# Nanobody variants against a MaoC-like domain protein

Target, a MaoC-like domain-containing protein from an Acidobacteriota bacterium: MRVINGLDELDALAGTELGASDWLTITQDMIDRFADVTLDPQWIHVDADRAARESPYGTTIAHGFLTLSLIPHFRQQIAEVRGVARAINYGVNKVRFPSAVRRDARVRGVQTLLTTTRVAAGTIRLTSQFVVEVEGETKPACVAETVTMVFA

Starting nanobody: QVQLQESGGGLVQAGGSLRLSCAASRSIDDSFDMNWYRQPPGMQRELVATITGEGITFYADSVKGRFTISRDRARNTVYLQMNSLKPEDTGVYYCNAEVWIKALLKLEEYWGQGTQVTVSS

This is the structural model for those sequences.
């Protein structure tokens, strides 16, 4: 995990890769719980027998939005900004899901800090690209440009 | 930059077959999803078939069971085998690549110029 000492150092890192998270296994239990809470129990996600027979992936797959929703978890493993009282997920400018994540695959987040904008004293708006990589695969599961507000 | 060139279109009787080819100007690797689109006369372009970088295939319902997408990495070429052709399959067929460029952290899209397929009744 990278440690960033204050908002001036954060500002200076714009345009650089901050780091990657640990690998995380996407279990069927995680997929099932996400399906339940988001009310999206499509068979390709939750029906192991049908997915094995009929899915082009040969097994169940995670929701694309599950991979996006894990970004805050990955972010906290990548970098800590000291002197920050709070950070808020402000938005996502764009997101794509280039490849699926099969059950029991491992994923990680890679963060590149794209831009910083001082919007007020002690407040910076960050734009980052997160690439959610799948272990052993070339194409990522998710590519997202996120916007975070950081308050001293 | 990737250039795509389609070939193999033409005039064919209903019930016949055609094989379209799409040659890429560079190596096709796992970062490439390759697609065939078609544009019927007077209509918008529609997705027909996909082969992903890892080799997973998808088809539009209208062509499923009749069309097969495949690739030959040694020849940097993607094929669309079209069997049991119907007049409704008439249109311009376009090859498309969607490529993850890791060095730029970007998805890029490339299009061929298209090849005409005409299926007579």
């Amino acid at each position: 995990m990278r440690v960033i000492n204050g908002l001036d150092e954060l500002d200076a890192l714009a345009g650089t890769e901050l780091g990657a998270s640990d690998w995380l296994t996407i279990t069927q239990d995680m997929i099932d719980r996400f399906a339940d809470v988001t009310l999206d129990p499509q068979w390709i996600h939750v029906d192991a027998d049908r997915a094995a027979r009929e899915s082009p992936y040969g097994t169940t797959i995670a929701h694309g939005f599950l991979t996006l929703s894990l970004i805050p978890h990955f972010r906290q493993q990548i970098a800590e900004v000291r002197g920050v009282a709070r950070a808020i997920n402000y938005g996502v400018n764009k997101v794509r899901f280039p490849s699926a994540v099969r059950r029991d695959a491992r994923v990680r987040g890679v963060q590149t800090l794209l831009t910083t904008t001082r919007v007020a004293a002690g407040t910076i708006r960050l734009t980052s690209q997160f690439v959610v990589e799948v272990e052993g695969e070339t194409k990522p599961a998710c590519v997202a440009e996120t916007v975070t507000m950081v308050f001293a | 930059q990737v250039q795509l060139q389609e070939s193999g279109g033409g005039l064919v009787q209903a019930g016949g077959s055609l094989r379209l080819s799409c040659a890429a100007s560079r190596s096709i690797d796992d970062s490439f999803d390759m697609n065939w689109y078609r544009q019927p006369p007077g209509m918008q372009r529609e997705l027909v078939a996909t082969i992903t970088g890892e080799g997973i295939t998808f088809y539009a319902d209208s062509v499923k069971g009749r069309f097969t997408i495949s690739r030959d990495r040694a020849r940097n070429t993607v094929y669309l085998q079209m069997n049991s052709l119907k007049p409704e399959d008439t249109g311009v067929y376009y090859c498309n690549a969607e490529v993850w460029i890791k060095a730029l952290l970007k998805l890029e899209e490339y299009w061929g110029q298209g090849t005409q397929v005409t299926v007579s009744s």

The site spanned target strands bearing R96, Q129, V131 and V143, with loops around P56, P98, R102 and K139. The nanobody's CDR1 met T138 and K139, its CDR2 met P56, Y57 and R102, and its CDR3 reached the strands. Numbering is sequential along each chain, not by an antibody scheme.

The structures were modeled rather than measured, so every effect on binding is a prediction.

## 1. I to F at position 56

Changing I to F at position 56 gave a likely far poorer binder than the starting design. This CDR2 isoleucine had rested against target P56, and the variant had no reliable pose. An aromatic ring may have been too bulky there.

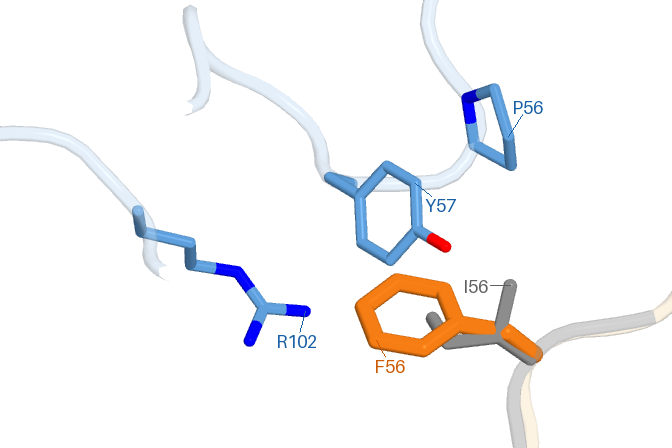
I to F at 56, overlaid on the earlier pose near target P56, Y57 and R102, with the old side chain gray, the new one orange and target residues blue. The close-ups each come from a single predicted structure, whose polar contacts are dashed; the text goes by what most predictions agree on, which may be fewer bonds.

## 2. D to E at position 30, L to Y at position 107

With D to E at 30 and L to Y at 107, predicted affinity fell sharply. Binder D30 had touched target T138, and binder L107 had lain against target R96 and P98. No dependable pose remained, and the two edits could not be judged separately.

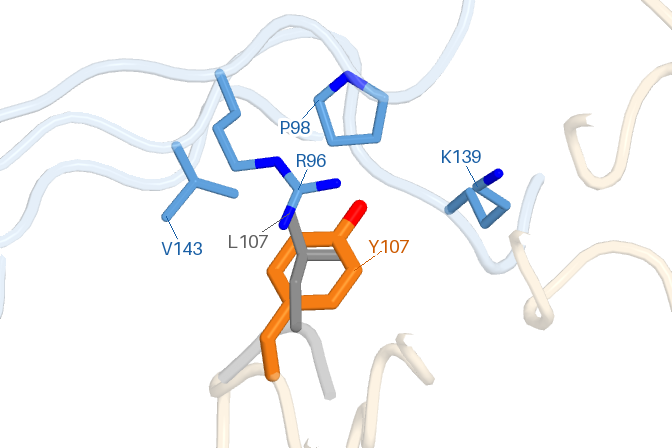
L to Y at 107, with target R96, P98, K139 and V143.

## 3. D to N at position 33, L to N at position 105

D to N at 33 with L to N at 105 was predicted to be favorable, and this variant became the current lead. In CDR1, position 33 traded its salt bridge to target K139 for hydrogen bonds to K139 and the P98 backbone, while still packing against K139. Binder N105 kept the backbone bond to target Q129 and added a hydrogen bond to T112. Binder D30 also gained a backbone bond to target K139.

Amides can both donate and accept hydrogen bonds, which may have suited these polar partners, though neither edit was tested alone.

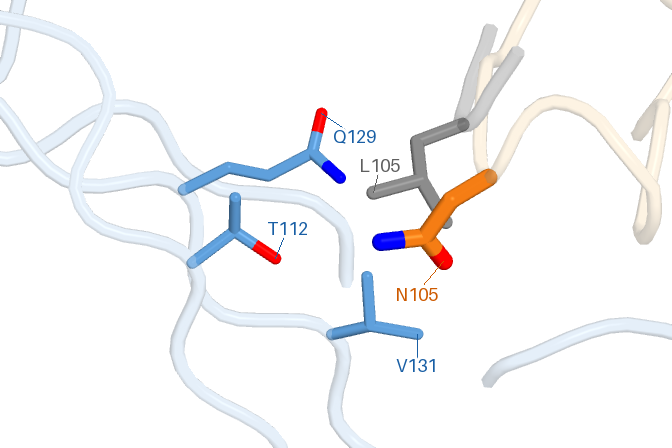
L to N at 105, with target T112, Q129 and V131.

## 4. N to W at position 33

The binder bearing N to W at 33 greatly underperformed the current lead in prediction. Asparagine had bonded to both target P98 and K139, whereas tryptophan gave no credible pose. The indole was probably too large for that space.

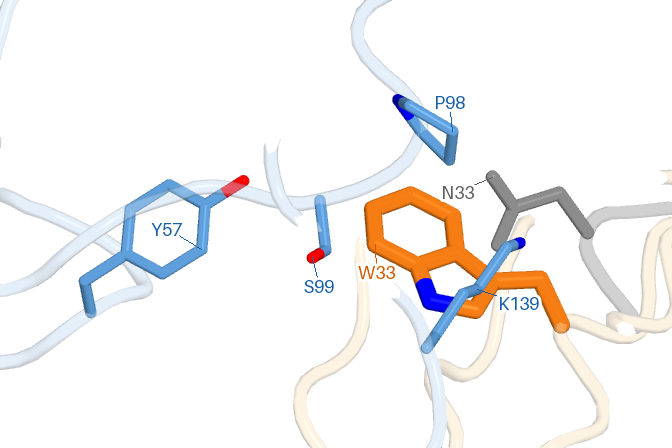
N to W at 33, with target Y57, P98, S99 and K139.

## 5. L to Y at position 107

L to Y at 107, this time alone, likely made a much poorer binder. Leucine's fit against target R96 and P98 gave way to an uncertain pose, suggesting little room for a phenol ring. This edit could therefore have accounted for variant 2's outcome.

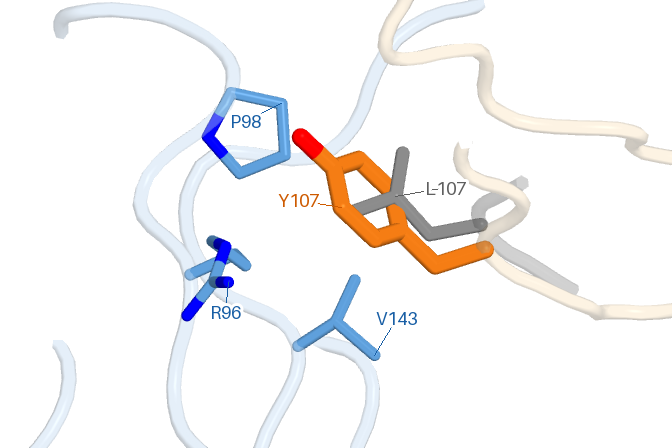
L to Y at 107, with target R96, P98 and V143.

## 6. I to V at position 56, L to P at position 107

After I to V at 56 and L to P at 107, computed affinity dropped steeply. The old side chains had covered target P56 and Y57, and R96 and P98, respectively, and no reliable pose survived. Proline may have distorted CDR3, but valine's share was unresolved.

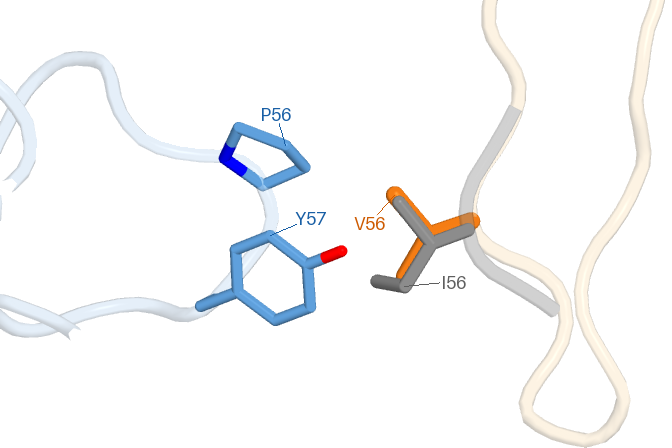
I to V at 56, overlaid on the earlier pose beside target P56 and Y57.

## 7. N to Y at position 33

N to Y at 33 was strongly unfavorable for predicted binding. Asparagine's bonds to target P98 and K139 were replaced by no dependable pose. Tyrosine can form hydrogen bonds too, so size seemed the likelier problem, as with tryptophan.

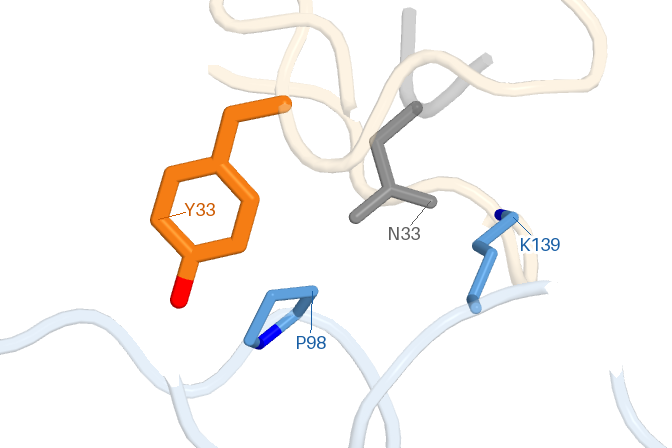
N to Y at 33, with target P98 and K139.

## 8. E to Y at position 98, L to Q at position 107

The variant carrying E to Y at 98 and L to Q at 107 was predicted to fall far short of the current lead. Binder E98 had formed a salt bridge with target R96, and binder L107 had packed against the same arginine. Replacing both the charge and the nonpolar contact left the pose unresolved, and either could have been responsible.

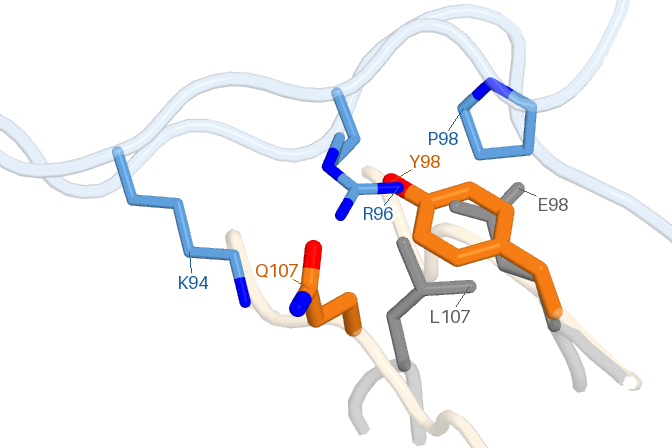
E to Y at 98 and L to Q at 107, overlaid on the earlier pose near target K94, R96 and P98.

## 9. G to T at position 53

G to T at 53, in CDR2, gave a likely poorer binder. Glycine had only grazed target K139, while threonine hydrogen-bonded to it. Binder F32 and E54 also gained packing, but binder D30 lost its backbone bond to K139, and binder N33 lost its P98 bond and K139 packing. The added side chain apparently displaced a better arrangement.

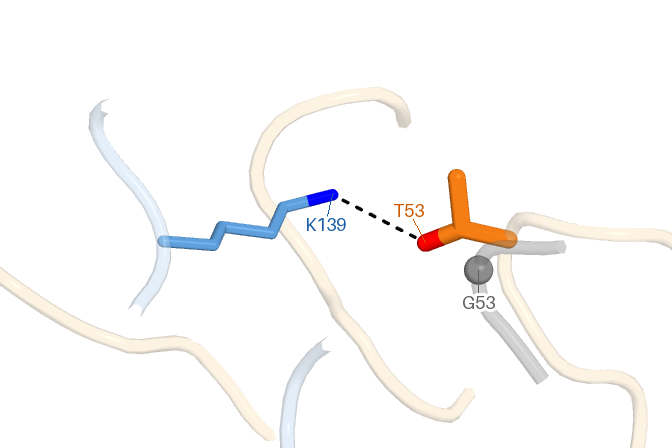
G to T at 53 beside target K139, with the old binder overlaid on the new pose.

## 10. E to D at position 109

As a result of E to D at 109, predicted affinity increased, and the edit was carried forward. This CDR3 glutamate had scarcely reached target R96, but aspartate formed a salt bridge with it. Since the charge was unchanged, the shorter side chain probably placed its carboxylate better.

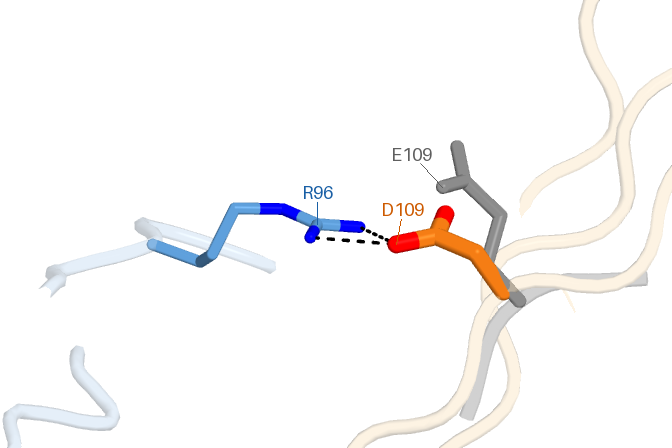
E to D at 109, with target R96.

## 11. N to K at position 105

N to K at 105 had no clear effect on predicted binding and was not kept. The backbone bond to target Q129 persisted, while the bond to T112 disappeared, as did binder F58's contact with target P56. The T112 bond therefore seemed dispensable.

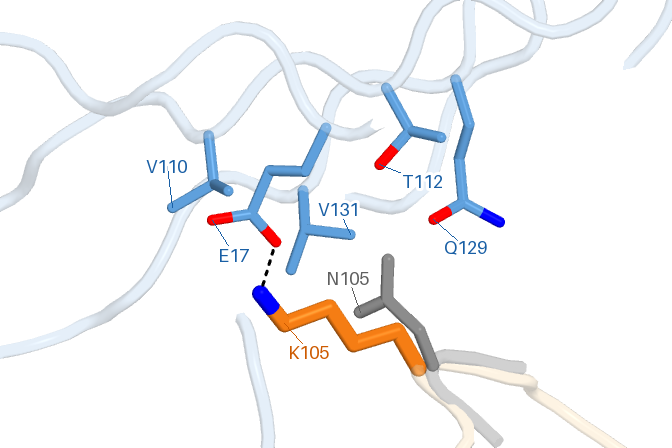
N to K at 105, with target E17, V110, T112, Q129 and V131.

## 12. I to P at position 56

The binder bearing I to P at 56 was predicted to perform like the current lead, which stayed in place. Proline preserved the packing against target P56 and Y57, suggesting that a compact nonpolar residue could suffice. Binder E54 switched its salt bridge from target R102 to K139, and binder N105 lost its T112 bond.

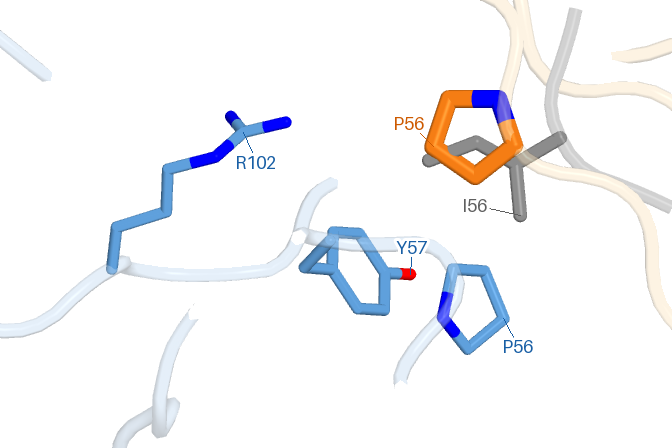
I to P at 56, with target P56, Y57 and R102.

## 13. D to G at position 30, E to K at position 54

D to G at 30 with E to K at 54 likely made a poorer binder. Position 30 lost its backbone bond to target K139, although binder S31 and E98 each gained one. Position 54 exchanged a salt bridge with target R102 for one with E137, leaving its positive charge near R102. That repulsion or a more flexible CDR1 could have explained the decline.

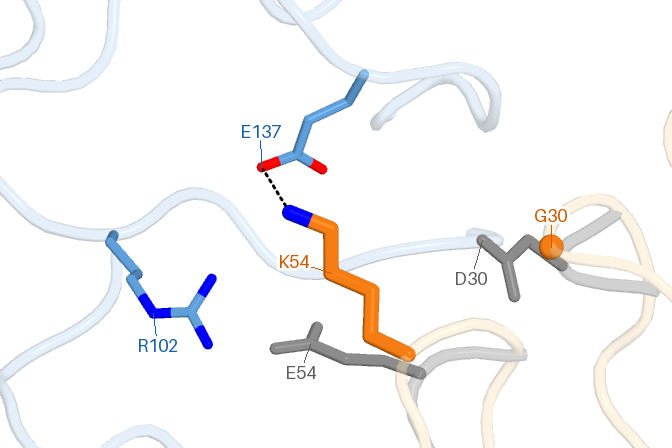
E to K at 54 and D to G at 30, with target R102 and E137.

## 14. G to Y at position 53

With G to Y at 53, modeled affinity decreased greatly. Tyrosine packed against target K139, which glycine had hardly touched, and binder D29 and F32 gained contacts. Yet binder D30 and N33 lost the same interactions as with threonine. The larger penalty was consistent with crowding near K139.

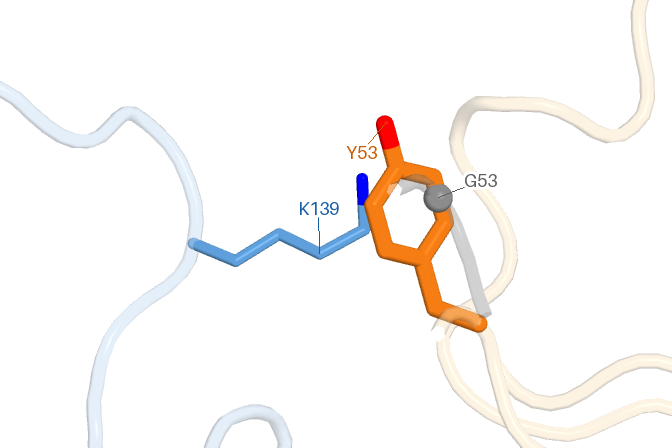
G to Y at 53, with target K139.

## 15. F to L at position 58

F to L at 58 was favorable in the prediction and became part of the current lead. Both CDR2 side chains packed against target P56 and Y57, so the contacts did not explain the gain.

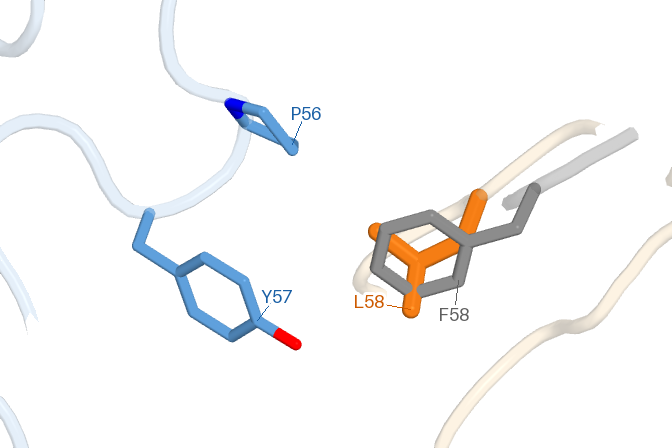
F to L at 58, with target P56 and Y57.

## 16. S to N at position 31, E to Y at position 98

The variant with S to N at 31 and E to Y at 98 was predicted to trail the current lead by a wide margin. Position 31 lost its faint contact with target T138 and K139. Binder Y98 packed against target R96, F97 and P98 and bonded to the F97 backbone, but gave up the R96 salt bridge. Binder N33 and L58 also lost packing. The missing charge was a plausible cause, though E to Y was never tested alone.

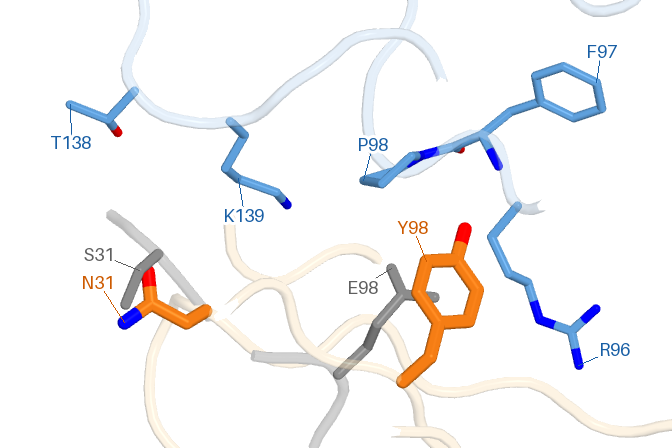
E to Y at 98 and S to N at 31, with target R96, F97, P98, T138 and K139.

## What the target favors

The best design, from variant 15, combined D to N at 33, F to L at 58, L to N at 105 and E to D at 109. It was predicted to bind far better than the start, with a confidently modeled interface.

Final nanobody: QVQLQESGGGLVQAGGSLRLSCAASRSIDDSFNMNWYRQPPGMQRELVATITGEGITLYADSVKGRFTISRDRARNTVYLQMNSLKPEDTGVYYCNAEVWIKALNKLEDYWGQGTQVTVSS

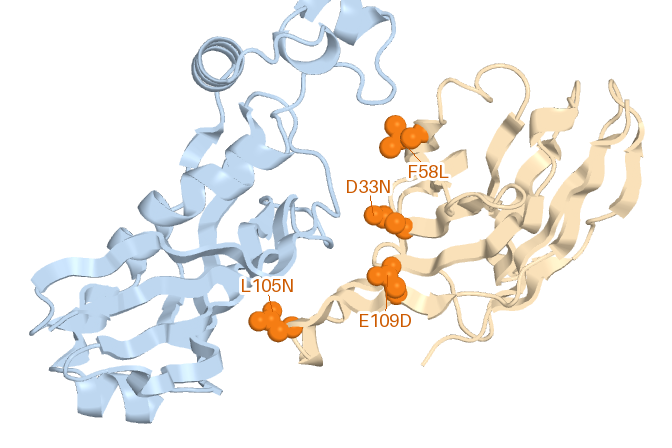
The final complex, with the target pale blue, the binder pale orange and side chains that differ from the start as orange spheres.

The predictions favor acidic binder residues at 98 and 109, preferably aspartate at 109, to pair with target R96, and leucine at 107 against target R96 and P98. Around target K139, they favor a small polar residue at binder 33, glycine at 53 and an intact backbone bond from D30. Target P56 and Y57 suit compact nonpolar side chains: isoleucine or proline at binder 56 and leucine at 58.

Binder 105 accepted asparagine or lysine, with its backbone bonded to target Q129. In the final model, binder W100 covered target V131, K139, P140 and V143, and binder K102 paired with target E133, but neither binder position was varied.

The predictions argue against aromatic residues at binder 33, 53, 56 and 107, and against new contacts that come at the expense of the hydrogen bonds around target P98 and K139.